Scientist: The target is the mercuric resistance operon regulatory protein from Pseudomonadota: MEHTLTIGKLASAAGVGVETVRYYQRCGLLPVPERAFGAIRQYSEQSLQRLHFIRQAQSLGFTLDEVRILLRQNDGNTCGTARALAEQKLTLVEERLKDLRRLRAELKTLIGQCHTHGNEASCPLIDTLSANMRSEGSHEPSMSASANARQCCGE

The starting design is an 87-residue minibinder: SGFRAKFIRAINLMKKHEVDPDNMIEGFQEQGNPAAVEIARAAKDAIPAGEDGAEAVIDALVRKNEGKPEFEAAMDEILRDLEKVEQ

The predicted pose of the binder on its target:
């Protein structure tokens, strides 16, 4: 298919806003085609396929820099690089699953304690959290140290 | 006026074909065409506005630029570009 999509139609077909398409262009993930008619750019089906690829990779937890590497794989013969990135991502995911399972079990226990005590007693959830603060040096959820920084593509 | 009718047609084509005004603004800035940039900026303001808001934007653009040949030429250029997208 030739270049027949305006940026608005490209975005609609990909299920995203125009600003998301422009963001990927600023990040260098999506090529900016030559203007077809004066000030207007038109996009191909290949641009749409590239958008779908970017979105799928991000849903698996790849960073935009990793997505950039994966997109070069489609242009060349570096399957080993793509596999290595996926293996690294899998290792990180497995470690986070362990942490989330731990957190899930802790929350289930705390919630169960609140149900057992009812509404007329002190809240065991609050009591447990307050006691952990006083005893210092007990376990802390890794999420309490998470940064709120927004990650930008850098370009 | 004829300029007003052309602007309304341009807005309708931009809506129909989902042409992004910011894309057009950038393109006309690259070309060094300030009249076209001003028309594209007015289109950007007019497209999301309700009927009364769009009419106010149109009125202001026409009043400011009435009789200026560079705005007539820019409007015709914008329409030619949009008509090609229509094809």
């Amino acid at each position: 298919m030739e270049h027949t999509l305006t940026i608005g139609k490209l975005a609609s077909a990909a299920g995203v806003g125009v600003e998301t398409v422009r963001y990927y262009q600023r990040c260098g993930l999506l090529p900016v085609p030559e203007r077809a008619f004066g000030a207007i750019r038109q996009y191909s089906e290949q641009s749409l396929q590239r958008l779908h690829f970017i979105r799928q990779a991000q849903s698996l937890g790849f960073t935009l820099d990793e997505v950039r590497i994966l997109l070069r794989q489609n242009d060349g013969n570096t399957c080993g690089t793509a596999r290595a990135l996926a293996e690294q991502k899998l290792t990180l995911v497995e470690e986070r699953l362990k942490d989330l399972r731990r957190l899930r079990a802790e929350l289930k226990t705390l919630i169960g304690q609140c149900h057992t005590h009812g509404n007329e007693a002190s809240c065991p959830l609050i009591d447990t959290l307050s006691a952990n603060m006083r005893s210092e040096g007990s376990h802390e959820p890794s999420m309490s140290a998470s940064a709120n920084a927004r990650q930008c593509c850098g370009e | 006026s004829g300029f007003r009718a052309k602007f309304i047609r341009a807005i309708n084509l931009m809506k129909k074909h989902e042409v992004d005004p910011d894309n057009m603004i950038e393109g006309f800035q690259e070309q060094g065409n300030p009249a076209a940039v001003e028309i594209a900026r007015a289109a950007k303001d007019a497209i999301p506005a309700g009927e009364d808001g769009a009419e106010a934007v149109i009125d202001a653009l026409v009043r400011k630029n009435e009789g200026k040949p560079e705005f007539e030429a820019a409007m015709d250029e914008i329409l030619r570009d949009l008509e090609k997208v229509e094809q």

Where do they meet?

Colleague: The target offers helical Ile7, Gly8, Lys9, Ser12, Val18 and Arg22, plus loop residues Thr6, Arg35 and Phe37 through Gln42. The binder uses the end of helix 1, the following loop, and helices 2 and 5. All structures and binding effects here are computed, not measured.

Scientist: The first trial is E18M+D20P. In the binder's loop, Glu18 hydrogen-bonds to target Thr6, Gly8 and Ser12. Asp20 lies against target Ile7 and Val18 and pairs with Arg22.

Colleague: It is predicted to be very harmful, leaving no reliable binding mode. Proline cannot form that salt bridge and restricts the backbone, though either swap could be responsible.

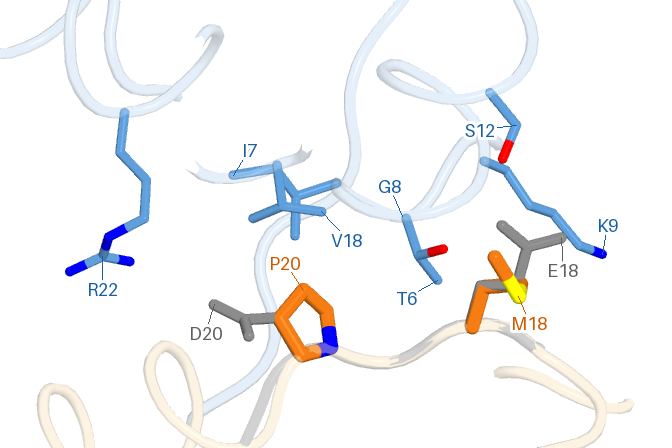
E18M+D20P overlaid on the earlier pose near target Gly8, Ser12 and Arg22, with old side chains gray, new ones orange and target residues blue. The close-ups each come from a single predicted structure, whose polar contacts are dashed; only those that persist from model to model count as bonds in the text.

Scientist: What about D22Q+N23D in helix 2? Binder Asp22 sits near the like-charged target Glu19, and Asn23 makes a backbone hydrogen bond with target Arg35.

Colleague: The pair is predicted to improve binding and becomes the template, the design that further swaps build on. Gln22 rests against target Arg22. Asp23 keeps the backbone bond, adds salt bridges to target Arg35 and Arg41, and hydrogen-bonds to Arg41's backbone. Better charge matching is the likely reason.

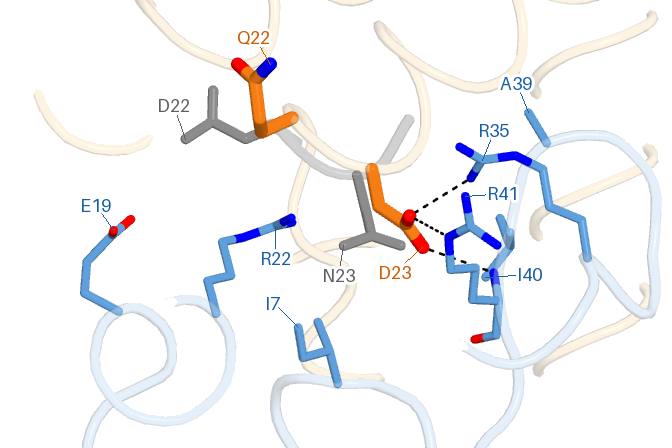
D22Q+N23D with target Glu19, Arg22, Arg35 and Arg41.

Scientist: And K16R+E18I+E30K? Binder Lys16 grazes target Lys9, Glu18 holds target Thr6, Gly8 and Ser12, and Glu30 pairs with target Arg35 and Arg41.

Colleague: This is predicted to impair binding severely, and the binder's placement becomes uncertain. Lys30 would face positive arginines, a plausible cause, although the other swaps may contribute.

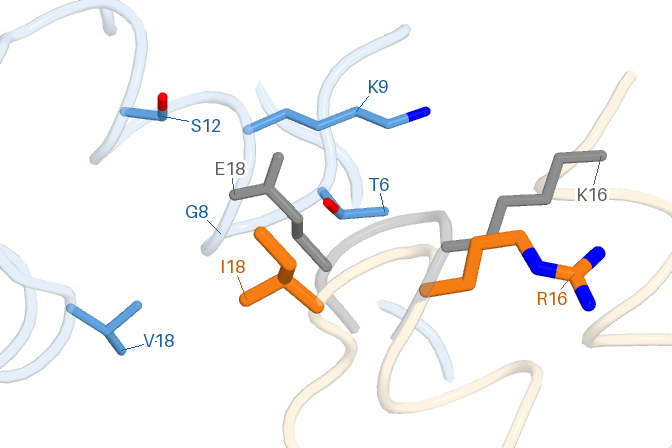
E18I and K16R beside target Thr6, Gly8, Lys9 and Ser12.

Scientist: How does D20G+L82E+K84A fare? Binder Asp20 pairs with target Arg22, while in helix 5, Leu82 touches target Ile40 and Lys84 touches Phe37.

Colleague: It is predicted to be very harmful, with no dependable pose. The swaps remove a salt bridge, put charge against a hydrophobic residue and shorten a packing side chain. Any of these could matter.

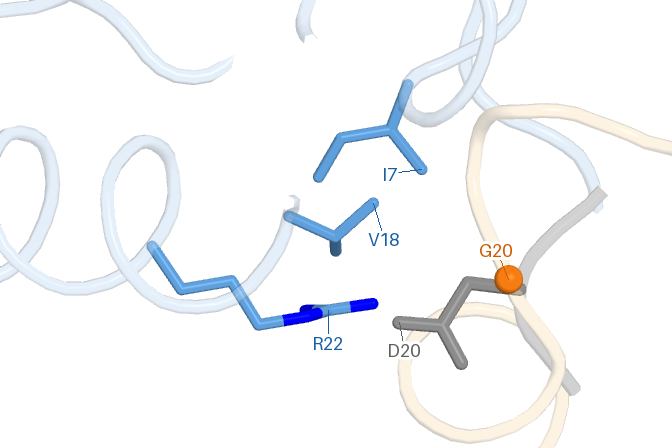
D20G overlaid on the earlier pose near target Ile7, Val18 and Arg22.

Scientist: Take G27A+E30D. Binder Gly27 only brushes target Arg35 and Ala39, and Glu30 bridges to target Arg35 and Arg41.

Colleague: These are predicted to be harmless but no improvement, so the template stays. Ala27 packs against target Arg35 and Ala39, while the shorter Asp30 loses its salt bridges. Binder Asp23 trades target Arg35 for Arg22. Gains and losses may cancel.

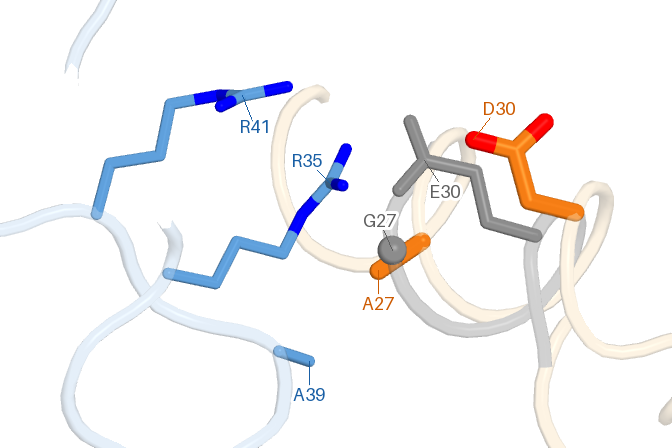
G27A+E30D with target Arg35, Ala39 and Arg41.

Scientist: What of E18M+Q31F? Binder Glu18 still bonds to target Thr6, Gly8 and Ser12, and Gln31 hardly reaches target Gly38 and Ala39.

Colleague: Together they are predicted to be helpful, and both enter the template. Met18 keeps the backbone bonds and packs against target Gly8, Lys9 and Ser12. Phe31 covers target Arg35, Gly38 and Ala39, and binder Lys84 gains a bond to target Phe37's backbone. Nonpolar side chains probably suit these small residues, though the credit is shared. Methionine's acceptability here also points toward proline as the first trial's problem.

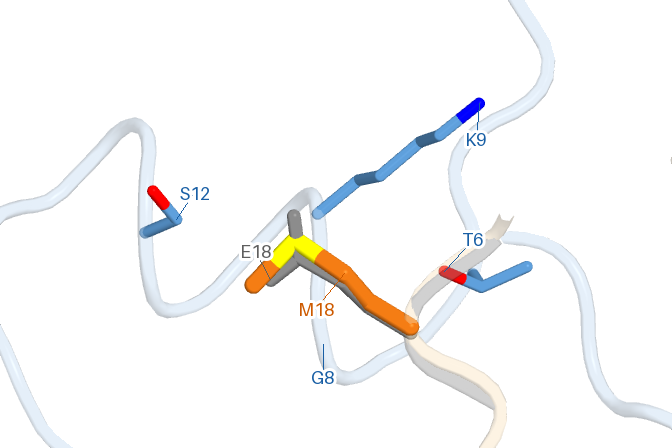
E18M against target Thr6, Gly8, Lys9 and Ser12.

Scientist: Consider H17N+N65L+I78V. Binder His17 makes a backbone hydrogen bond with target Thr6. Asn65 in helix 4 and Ile78 in helix 5 have no lasting target contact.

Colleague: The set is predicted to improve binding and is carried into the template. Asn17 keeps the bond, the other two remain off the interface, and binder Val85 gains packing against target Gln42. These contacts offer little explanation.

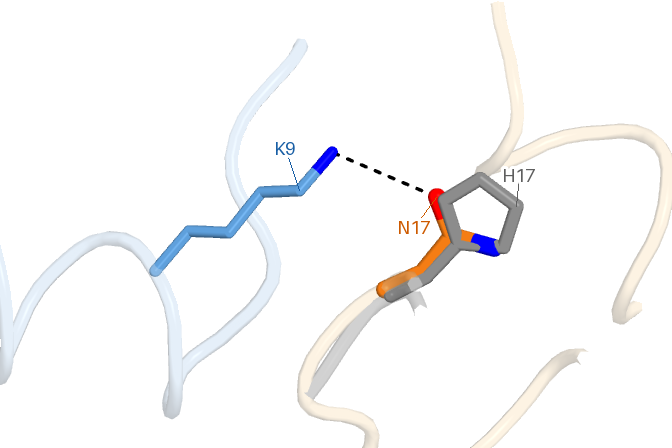
H17N near target Lys9.

Scientist: And M18T+D23Y+F28D? Binder Met18 lies across target Gly8, Lys9 and Ser12, Asp23 engages target Arg35 and Arg41, and Phe28 rests on target Ala39.

Colleague: Binding is predicted to be badly impaired, and no convincing pose emerges. Tyrosine cannot replace those salt bridges, and the other swaps shrink nonpolar surfaces, so several causes are plausible.

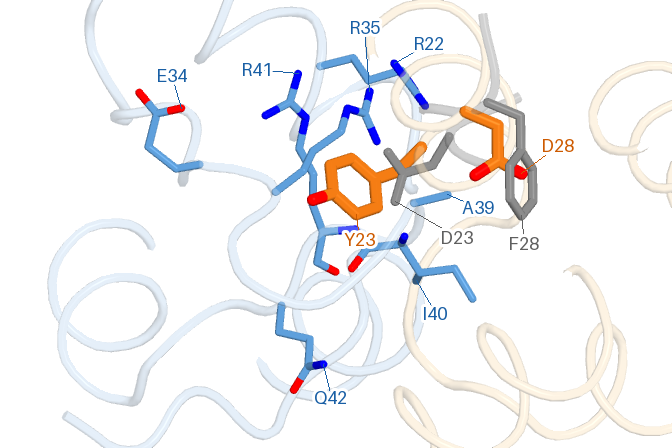
D23Y and F28D overlaid on the earlier pose near target Arg35, Ala39 and Arg41.

Scientist: What happens with E26N+F28L? Binder Glu26 forms salt bridges with target Arg22 and Arg35, and Phe28 touches target Ala39.

Colleague: That is predicted to be harmful. Leu28 still meets target Ala39, but Asn26 scarcely reaches target Arg35. The lost charge pairing seems the likelier cause, although the smaller leucine may also count.

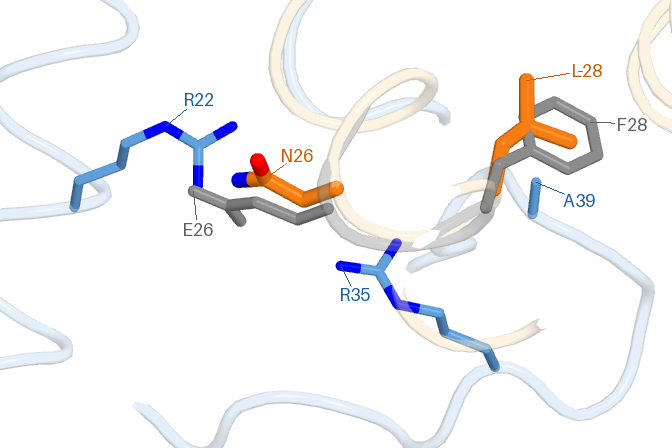
E26N+F28L with target Arg22, Arg35 and Ala39.

Scientist: How about G2S+Q22D? Binder Gly2 has no steady target contact, and Gln22 now just skims target Arg22.

Colleague: The change is predicted to be harmless, with no gain, and is not kept. Ser2 stays off the interface, and Asp22 likewise skims target Arg22. Since restoring this aspartate costs little, N23D probably supplied most of the benefit in D22Q+N23D.

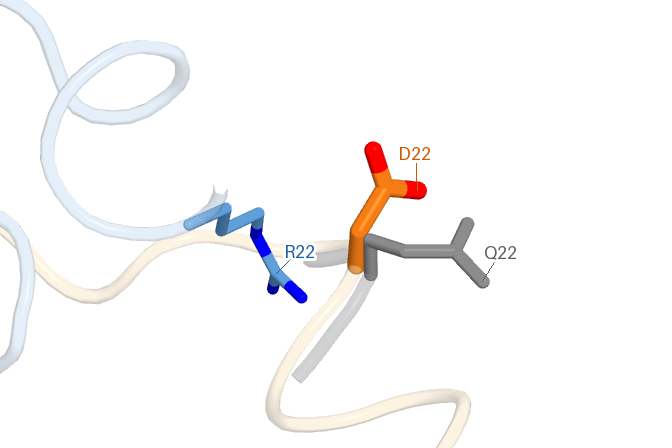
Q22D beside target Arg22.

Scientist: Take G27Y+F31L+D81I. Binder Gly27 lightly touches target Arg35 and Ala39, Phe31 covers those and Gly38, and Asp81 meets target Gly38 and hydrogen-bonds to Ala39's backbone.

Colleague: The combination is predicted to be very harmful. Tyr27 takes over Phe31's patch, Leu31 loses contact, and Ile81 packs against target Ala39 and Ile40 without the hydrogen bond. Binder Glu26 loses its salt bridges and Phe28 its packing, so the bulky tyrosine may be displacing helix 2.

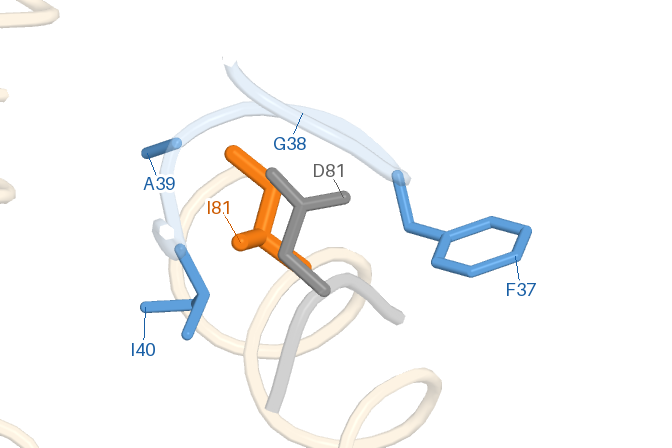
D81I with target Phe37, Gly38, Ala39 and Ile40.

Scientist: What about D23Q+G27D+E30L? Binder Asp23 pairs with target Arg35 and Arg41, Gly27 sits by target Arg35 and Ala39, and Glu30 pairs with target Arg35.

Colleague: These are predicted to impair binding greatly, leaving the pose unresolved. Acids facing the arginines disappear, and a new one at binder position 27 apparently cannot compensate.

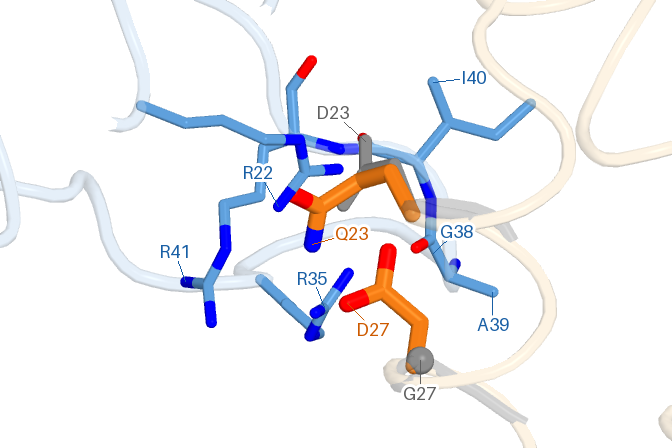
D23Q and G27D overlaid on the earlier pose near target Arg35, Ala39 and Arg41.

Scientist: And E26L+L82E? Binder Glu26 bridges target Arg22 and Arg35, while Leu82 lies against target Ile40.

Colleague: This pair is predicted to be very harmful, with no trustworthy placement. A nonpolar residue would face arginines and an acid would face isoleucine. Both look mismatched, but their effects cannot be separated.

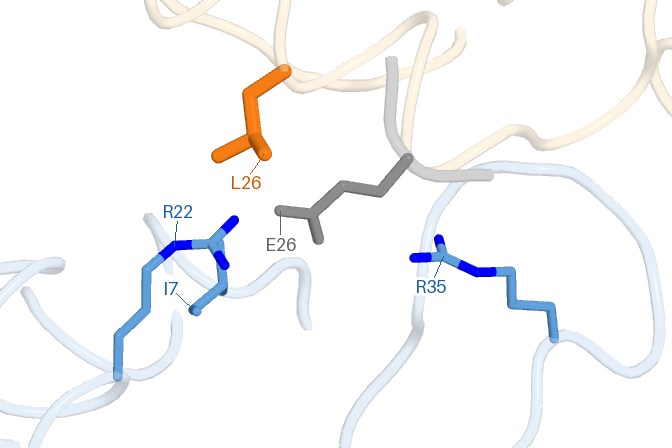
E26L overlaid on the earlier pose near target Ile7, Arg22 and Arg35.

Scientist: How does D20N+D23K do? Binder Asp20 pairs with target Arg22, and Asp23 with target Arg35 and Arg41.

Colleague: It is predicted to impair binding drastically, and no credible pose remains. One negative charge is neutralized and another reversed, probably turning attraction to the arginines into repulsion.

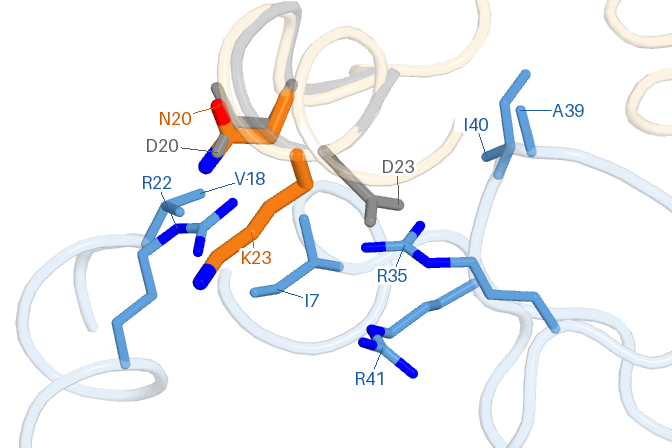
D20N+D23K overlaid on the earlier pose near target Arg22, Arg35 and Arg41.

Scientist: What of N17E+M24K? Binder Asn17 has the backbone bond with target Thr6, and Met24 packs against target Ile40.

Colleague: They are predicted to be very harmful. Yet Glu17 keeps the bond and adds a salt bridge to target Lys9, and Lys24 still touches target Ile40. The contacts alone don't explain the loss, though burying lysine's charge beside isoleucine could be costly.

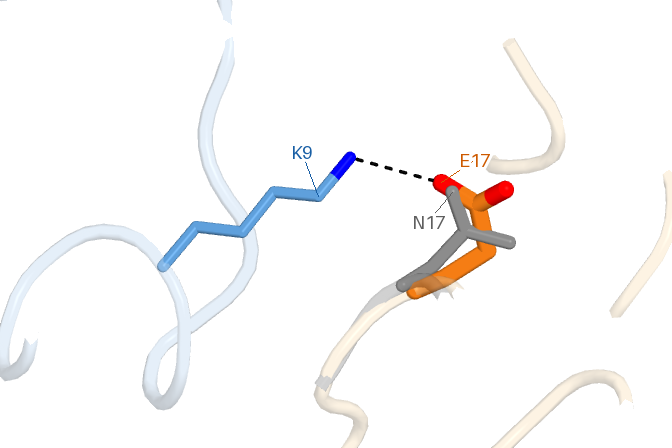
N17E beside target Lys9.

Scientist: Which design is best overall?

Colleague: The template carrying H17N+E18M+D22Q+N23D+Q31F+N65L+I78V is predicted to bind far better than the start, with a confidently modelled interface. Its sequence is: SGFRAKFIRAINLMKKNMVDPQDMIEGFQEFGNPAAVEIARAAKDAIPAGEDGAEAVIDALVRKLEGKPEFEAAMDEVLRDLEKVEQ

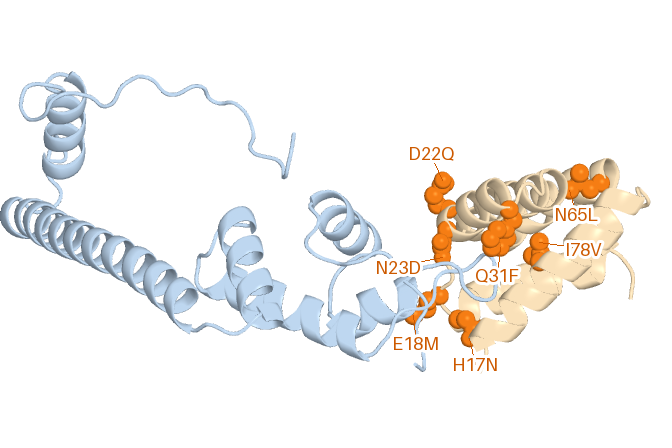
The final complex, with the target pale blue, the binder pale orange and side chains that differ from the start as orange spheres.

Scientist: So what does this target want from a binder?

Colleague: The predictions favor acids at binder positions 20, 23, 26 and 30, facing target Arg22, Arg35 and Arg41. They favor nonpolar packing alongside: Met18 over target Gly8, Lys9 and Ser12, Phe28 and Phe31 against target Ala39, and Val19, Met24, Leu82 and Val85 around target Ile40. Binder residues 17 and 18 hold target Thr6 and Gly8 through backbone hydrogen bonds, while Asp81 and Lys84 bond to the backbone of target Ala39 and Phe37.

The predictions argue against neutralizing or reversing those acids, placing charge beside target Ile40, or putting a bulky residue at binder position 27. Because the swaps come in groups, these patterns are firmer than the case for any single residue.